Target: endoribonuclease YbeY from the Patescibacteria group: MTIVEYNNFTIQRRTKGTIPNVPFLELKNALLGKKYELSLVFPTLKESIELHTAWKNKSNPVNILSFPLDDNEGEIFITLSKARSEARKYGRTYHNHLIFLFIHGCLHLKGMVHGDKMEEAEKFWCSKFFI

Starting binder, a nanobody numbered sequentially along its chain: EVQLQASGGGLVQPGGSLRLSCAASGISSDDTIRSWYRQAPGKQREVVATILPEGSTFYQDSVEGRFTISRDMAKNTVYLQMNSLKPEDTAVYFCNALDVEEGLVEYWGQGTQVTVSS

Computed backbone of the complex, before any changes:
């Protein structure tokens, strides 16, 4: 398990494997602001399934879970094995798919739900980063 | 009032280089995402390079390895170094700033023409 701490941002890796060099801190600050307290976790597949079951009453692993804890605090869980396999299915690099998932999670933490407004926001941010 | 002033365009031979500059006033360099866009005749305006406030950079596939976005924080100026220029890089280039602190307000500079011809 590896923990990297920044001001108002923590990254915890609980699984093996390579993580592409994504500027998560800079993306977090742009999407959520410097004062937002975010925990980014890369869980094991087992942990991902347990979280999905506990909070969504489903037993399959998911690529991403977002938990708003407070107006200025939240958690994002990204399951790296699911993210990697999804990237290949859609013809996207693993690096770019992680950026997309992180944008998606941050928008959910801001209170956005599926719909035209969220899709517009995703397209806007993805265009800035060429994904 | 926010002002973005792009400059440095011109006529250059294929394989040549140009450096574009975008001087900004009325916005903070600490709190803005800066981008270069281009628009070729008859085409839609497209982003080619982006730099985050903390310095991370992103590039369109067609320009990666040839173009470099950078900035001078003290001068509140963003640059686009364009090397190995190709005729397909011919376009009007625009600088863009997105203020992430003040409600995601987007600002545009006037364009500067880049022409790459043999």
């Amino acid at each position: 398990m590896t923990i990297v701490e920044y001001n108002n941002f923590t990254i915890q890796r609980r699984t093996k494997g390579t993580i592409p060099n994504v500027p998560f801190l800079e993306l977090k600050n742009a999407l959520l602001g410097k004062k937002y307290e975010l925990s980014l976790v890369f869980p094991t597949l087992k942990e991902s399934i347990e979280l999905h079951t506990a909070w969504k009453n489903k037993s399959n692993p998911v690529n991403i879970l977002s938990f708003p804890l407070d107006d200025n605090e939240g958690e994002i869980f990204i399951t790296l094995s699911k993210a990697r396999s999804e990237a290949r299915k859609y013809g996207r690099t693993y690096h770019n798919h992680l950026i997309f998932l992180f944008i998606h999670g941050c928008l959910h933490l801001k209170g956005m739900v599926h719909g035209d407004k969220m899709e517009e926001a995703e397209k806007f941010w993805c265009s800035k980063f060429f994904i | 009032e926010v002002q973005l002033q792009a400059s440095g365009g011109g006529l250059v031979q294929p394989g040549g280089s140009l450096r574009l500059s975008c001087a900004a006033s009325g916005i903070s360099s600490d709190d803005t995402i800066r981008s270069w866009y281009r628009q070729a005749p008859g085409k839609q305006r497209e982003v080619v390079a982006t730099i985050l406030p903390e310095g991370s950079t992103f590039y369109q596939d067609s320009v990666e390895g040839r173009f470099t976005i950078s900035r001078d924080m003290a001068k509140n100026t963003v640059y686009l170094q364009m090397n190995s220029l190709k005729p397909e890089d011919t376009a009007v280039y625009f600088c863009n700033a997105l203020d992430v602190e003040e409600g995601l307000v987007e600002y545009w500079g006037q364009g500067t023409q880049v022409t790459v011809s043999s």

All structures and binding changes described here came from computation, and none was observed in an experiment.

## Candidate 1: position 52

Carrying Leu52 to Phe in CDR2, the binder was predicted to attach less firmly than the starting design. Both side chains packed against the target's Glu26 and Phe129, but with Phe, binder Thr50 and Gly55 lost hydrogen bonds to the target. The larger ring probably displaced its neighbours, so Leu52 stayed.

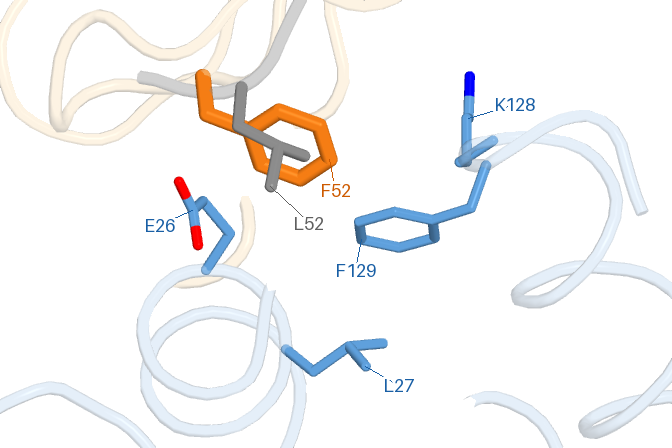
Leu52 to Phe near target Glu26 and Phe129, with the old side chain gray, the new one orange and target residues blue. Each close-up shows one of several predicted models, with close polar atoms joined by dashes; the description keeps to bonds found in a majority of the models.

## Candidate 2: position 54

The predicted outcome for Glu54 to Leu in CDR2, compared with the starting design, was a gain. Glu54 had hydrogen-bonded to the target's Asn29 but held a negative charge close to its Glu26. Leu gave up that bond, kept the packing on Glu26 and bonded to it through the backbone. Relief of charge repulsion likely helped, and this became the best design so far.

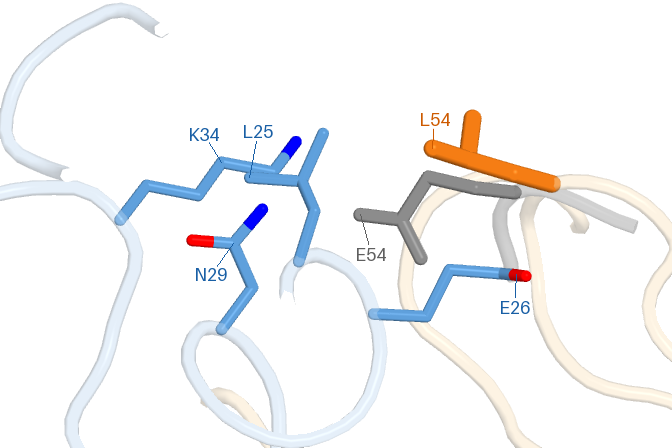
Glu54 to Leu beside target Leu25, Glu26 and Asn29.

## Candidate 3: positions 101 and 106

For predicted binding, Glu101 to Met with Glu106 to Tyr, both in CDR3, was highly detrimental. Glu101 had only grazed the target's Lys34, whereas Glu106 had packed on its Phe124 and formed a salt bridge with its Lys128. The candidate could not be placed reliably on the target. Losing the bridge was a plausible cause, though the pair left that unresolved.

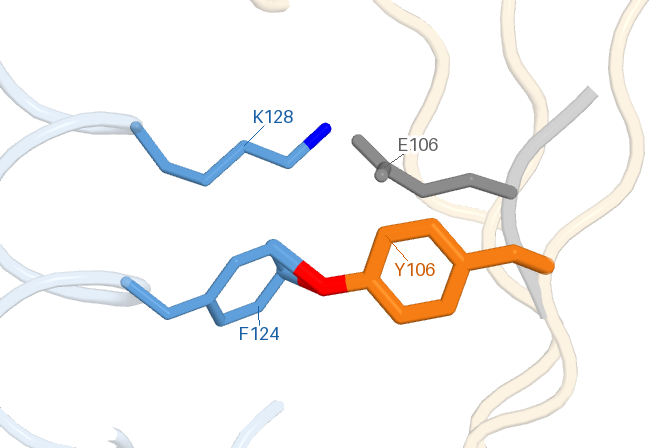
Glu106 to Tyr with target Phe124 and Lys128.

## Candidate 4: position 106

Introduced alone into the best design so far, Glu106 to Arg produced a large loss in predicted binding. Arg still packed against the target's Phe124, but the salt bridge to its Lys128 was gone. Together with the previous candidate, this suggested that the acid mattered more here than the packing, and Glu106 was retained.

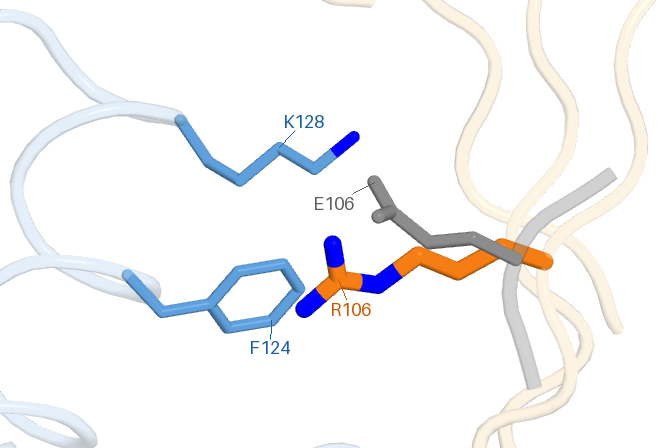
Glu106 to Arg next to target Phe124 and Lys128.

## Candidate 5: position 56

Ser56 to Asp in CDR2 was a predicted regression from the best design so far. Ser had rested against the target's Pro23 and hydrogen-bonded to its Glu26. Asp did neither and brought a negative charge near Glu26, probably recreating the kind of repulsion removed at binder position 54.

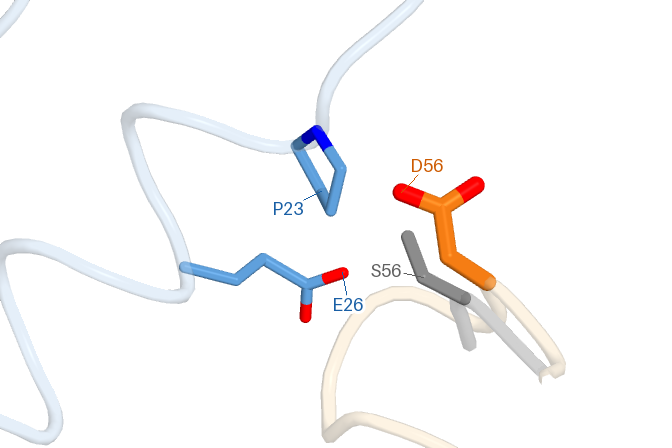
Ser56 to Asp near target Pro23 and Glu26.

## Candidate 6: position 58

With Phe58 to Met in CDR2, the binder was expected to hold the target less firmly. The ring had lain against a hydrophobic patch formed by the target's Pro23, Ile99, Phe129 and Phe130. Met no longer reached Ile99, and a thin, flexible chain presumably covered this surface less well than a flat ring.

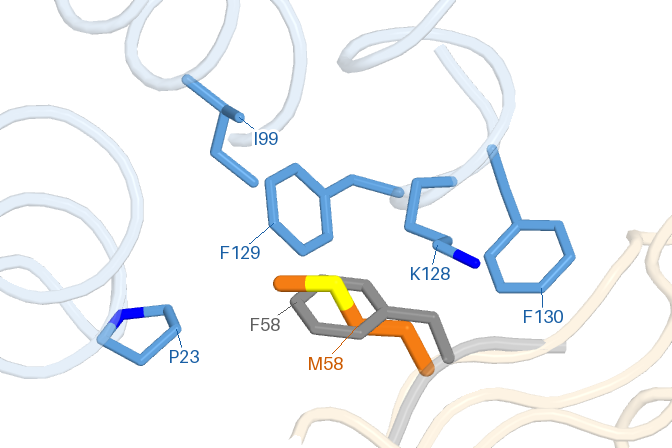
Phe58 to Met among target Pro23, Ile99, Phe129 and Phe130.

## Candidate 7: position 100

Against the best design so far, the computed outcome for Val100 to Thr in CDR3 was a gain. Both residues packed on the target's Ala30, so the contacts did not explain the difference. Thr has much the same shape as Val, and its hydroxyl may have suited a partly exposed site. Thr100 was carried forward alongside Leu54.

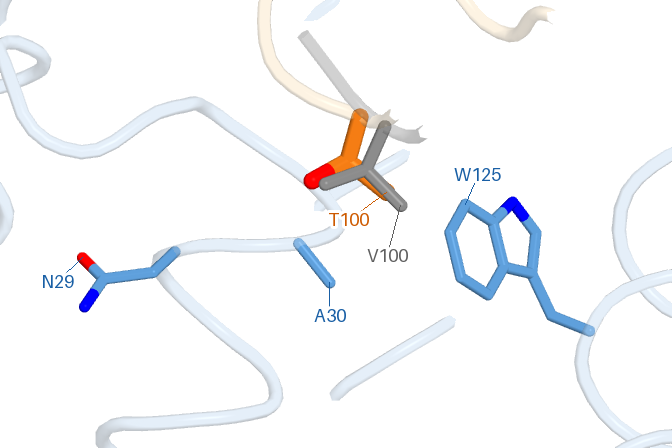
Val100 to Thr near target Ala30 and Trp125.

## Candidate 8: positions 30 and 104

Asp30 to Asn in CDR1, together with Leu104 to Pro in CDR3, was roughly neutral for predicted binding. Asp30 had merely brushed the target's Lys34, and Asn made no lasting contact. Pro packed on the target's Trp125 as Leu had. Binder Thr50 and Thr100 gained packing on target Lys128 and Trp125 respectively, but without net benefit, and neither replacement was kept.

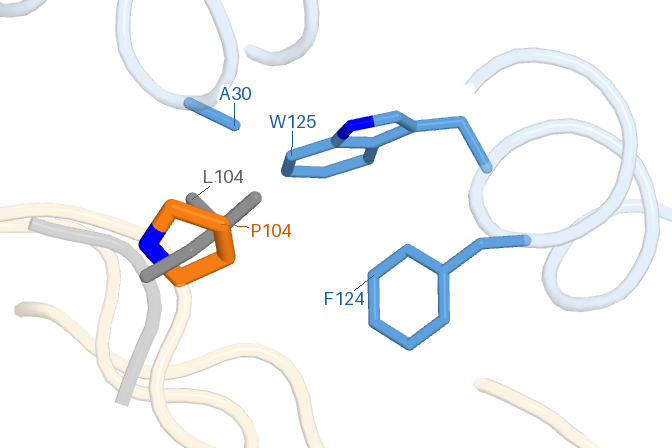
Leu104 to Pro by target Phe124 and Trp125.

## Candidate 9: positions 50 and 55

Made together in CDR2, Thr50 to His and Gly55 to Tyr produced a large loss in modelled binding. His preserved the hydrogen bond to the backbone of the target's Lys128 and added packing on Lys128 and Phe130. Tyr lost the glycine's backbone bond to target Glu26, and binder Asn96 lost its bond to Lys128. The added bulk may have shifted the interface, though neither replacement could be singled out.

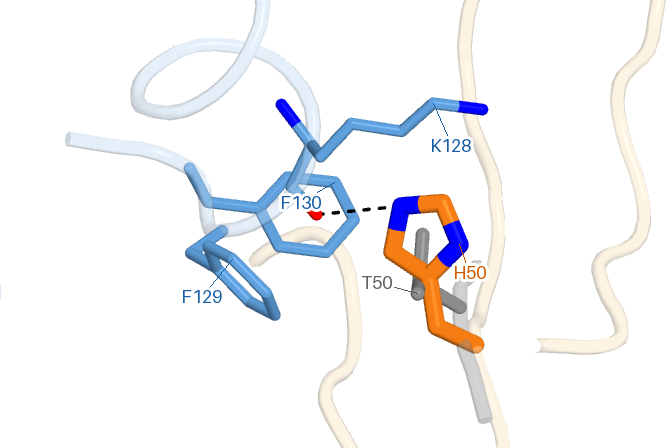
Thr50 to His beside target Lys128, Phe129 and Phe130.

## Candidate 10: positions 55 and 101

Gly55 to Pro with Glu101 to Thr registered as no real predicted change from the best design so far, which stood. Proline has no backbone amide hydrogen to donate, and the bond from position 55 to the target's Glu26 disappeared. Binder Ser56 gained a backbone bond to Glu26, perhaps compensating. Thr101 gave up only a marginal contact with the target's Lys34.

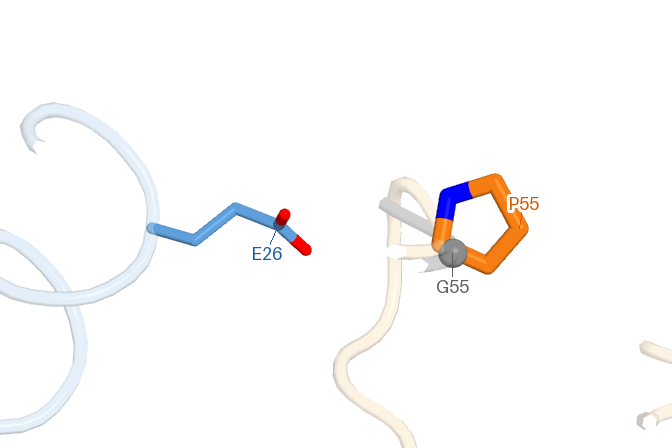
Gly55 to Pro next to target Glu26.

## Candidate 11: positions 58 and 96

Carrying Phe58 to Trp and, in CDR3, Asn96 to Gln, the binder was predicted to attach far less firmly. Trp touched the same hydrophobic target residues as Phe, and Gln still hydrogen-bonded to the target's Lys128. However, binder Glu106 lost its salt bridge to Lys128, and binder Gly55 its bond to target Glu26. Either larger side chain could have disturbed these interactions.

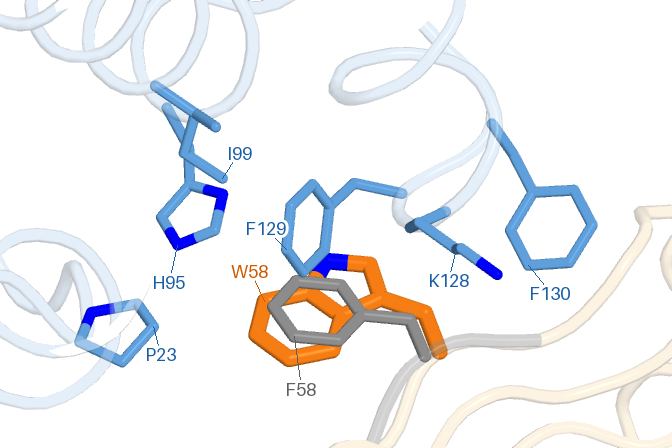
Phe58 to Trp amid target Pro23, Ile99, Phe129 and Phe130.

## Candidate 12: position 30

The modelled outcome for Asp30 to Tyr, relative to the best design so far, was a loss. Asp had been only loosely near the target's Lys34, and Tyr found no stable partner. Binder Gly55 also lost its backbone bond to target Glu26, a distant effect that the local contacts did not explain.

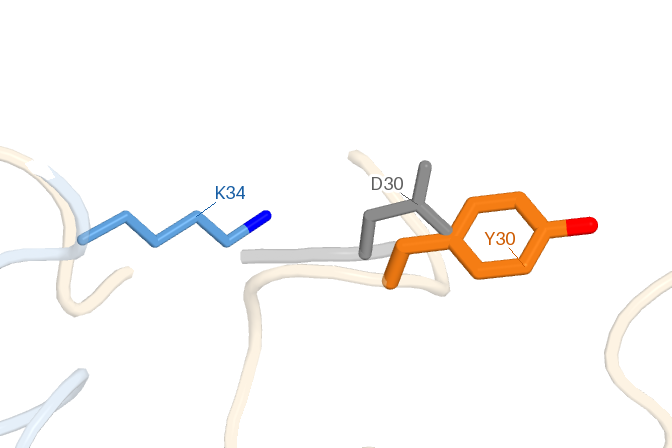
Asp30 to Tyr with target Lys34.

## Candidate 13: position 52

For computed binding, Leu52 to Lys was strongly detrimental. Leu had nestled among the target's Pro23, Glu26 and Phe129, while the Lys candidate had no dependable bound arrangement. Although Glu26 offered an opposite charge, burying a lysine among nonpolar surfaces was probably too costly. Given the earlier Phe result, this site appeared to want a medium-sized hydrophobic residue.

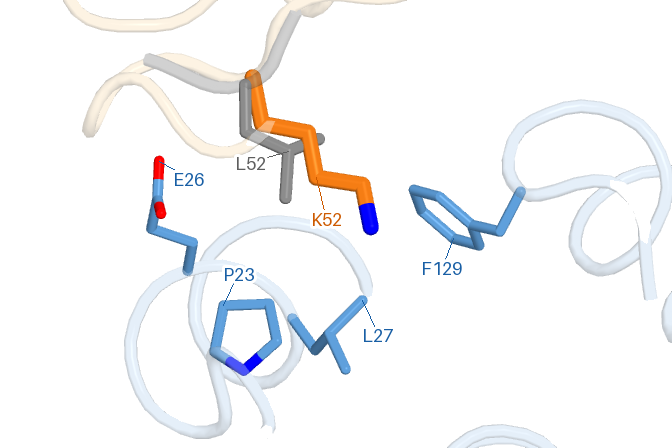
Leu52 to Lys, laid onto the earlier design's pose, near target Pro23, Glu26 and Phe129.

## Candidate 14: positions 54 and 56

Introduced into the best design so far, Leu54 to Phe with Ser56 to Asn lowered predicted binding. Phe kept the contacts with the target's Leu25 and Glu26, and Asn kept those with its Pro23 and Glu26. Between them, binder Gly55 lost its backbone bond to Glu26, hinting that this turn accommodated the larger pair poorly.

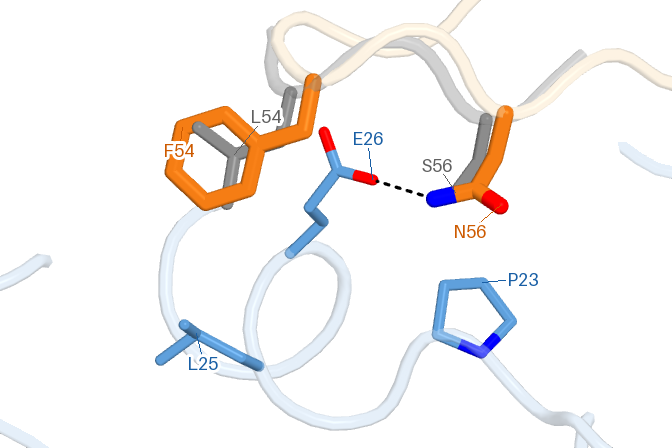
Leu54 to Phe and Ser56 to Asn beside target Pro23, Leu25 and Glu26.

## Candidate 15: positions 96 and 104

Asn96 to Tyr with Leu104 to Pro was a predicted improvement on the best design so far. Like Asn, Tyr hydrogen-bonded to the target's Lys128, but it also packed against that residue, as a ring can along a lysine's hydrocarbon stem. Pro touched the target's Phe124 as well as its Trp125, and binder Thr50 and Thr100 gained packing on Lys128 and Trp125 respectively.

Pro104 had brought no gain when paired with Asn30, which pointed toward Tyr96 or the combination, but Tyr96 was never tried alone. Both replacements joined Leu54 and Thr100.

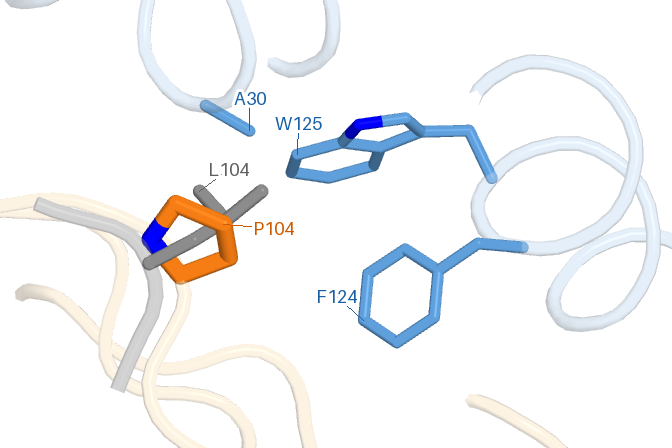
Leu104 to Pro near target Ala30, Phe124 and Trp125.

## Candidate 16: positions 31 and 59

With Asp31 to Pro in CDR1 and Tyr59 to Glu in CDR2, the binder was expected to attach about as firmly as before. Pro gave up the salt bridge from Asp31 to the target's Lys34, but binder Asp30 took it over, possibly cancelling the cost. Either residue at position 59 only skimmed the target's Phe130. The pair was not adopted.

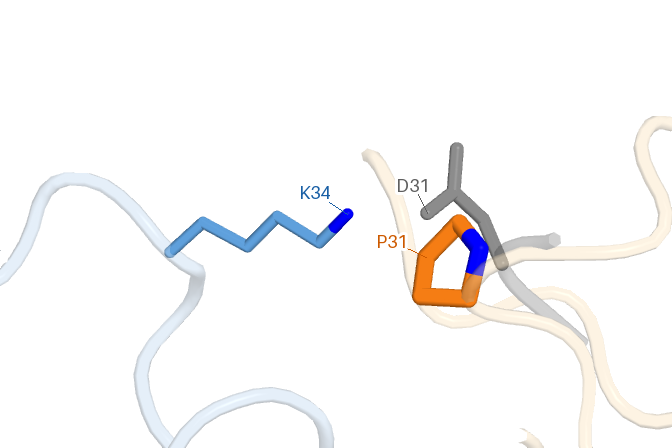
Asp31 to Pro next to target Lys34.

## Candidate 17: position 31

The predicted outcome for Asp31 to Tyr, compared with the best design so far, was a wash. Tyr exchanged the salt bridge with the target's Lys34 for packing against the same residue. The two interactions seemed to be of similar worth, and Asp31 remained.

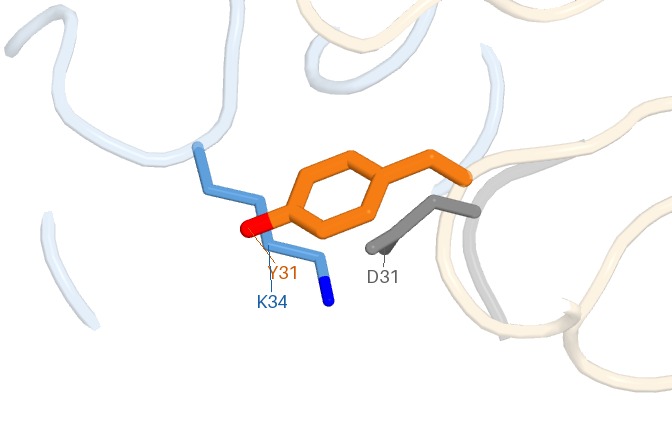
Asp31 to Tyr beside target Lys34.

## Candidate 18: position 58

For predicted binding, Phe58 to Leu was detrimental. Leu held on to the target's Phe129 and Phe130 but no longer reached its Pro23 or Ile99, and binder Thr50 lost its contacts with target Lys128. As with Met, hydrophobicity alone seemed insufficient without the breadth of the ring.

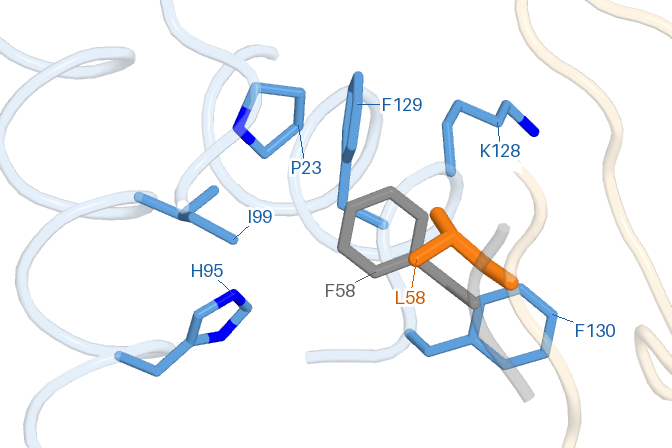
Phe58 to Leu among target Pro23, Ile99, Phe129 and Phe130.

## The resulting design

The best design overall was candidate 15, carrying Glu54 to Leu, Asn96 to Tyr, Val100 to Thr and Leu104 to Pro. It was predicted to bind far better than the starting nanobody, with a confidently modelled interface.

Its sequence: EVQLQASGGGLVQPGGSLRLSCAASGISSDDTIRSWYRQAPGKQREVVATILPLGSTFYQDSVEGRFTISRDMAKNTVYLQMNSLKPEDTAVYFCYALDTEEGPVEYWGQGTQVTVSS

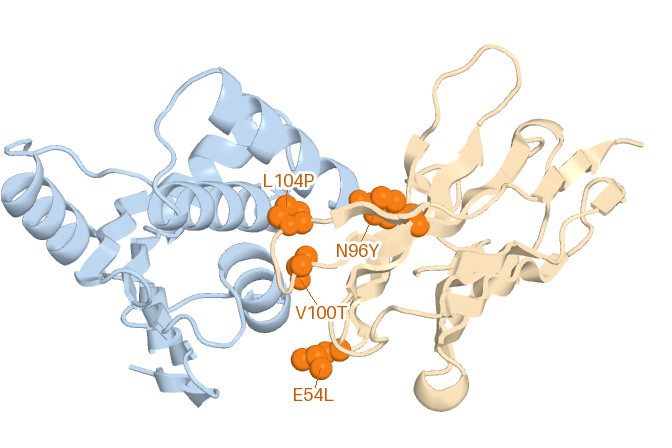
The whole final complex, with the target pale blue, the binder pale orange and side chains that differ from the start as orange spheres.

## What this target wants

The predictions favored a close-fitting, largely uncharged CDR2. Binder Phe58 spanned the target's Pro23, Ile99, Phe129 and Phe130, and Leu52 fitted between its Pro23, Glu26 and Phe129. Beside target Glu26, they favored nonpolar Leu54 and a small hydrogen-bond donor, Ser56.

The target's Lys128 was a second focus, hydrogen-bonded by binder Tyr37, Thr50 and Tyr96. An acid was preferred at binder position 106, although the final model showed Glu106 only packing on target Phe124, without its earlier salt bridge. Binder Leu98, Thr100 and Pro104 together covered the target's Phe124 and Trp125, while the contact with its Lys34 tolerated change.

The predictions argued against acids near the target's Glu26, Arg at binder position 106, Phe or Lys at 52, and Met or Leu at 58. They also advised caution with extra bulk in CDR2, where a larger side chain often kept its own contacts while other residues lost theirs.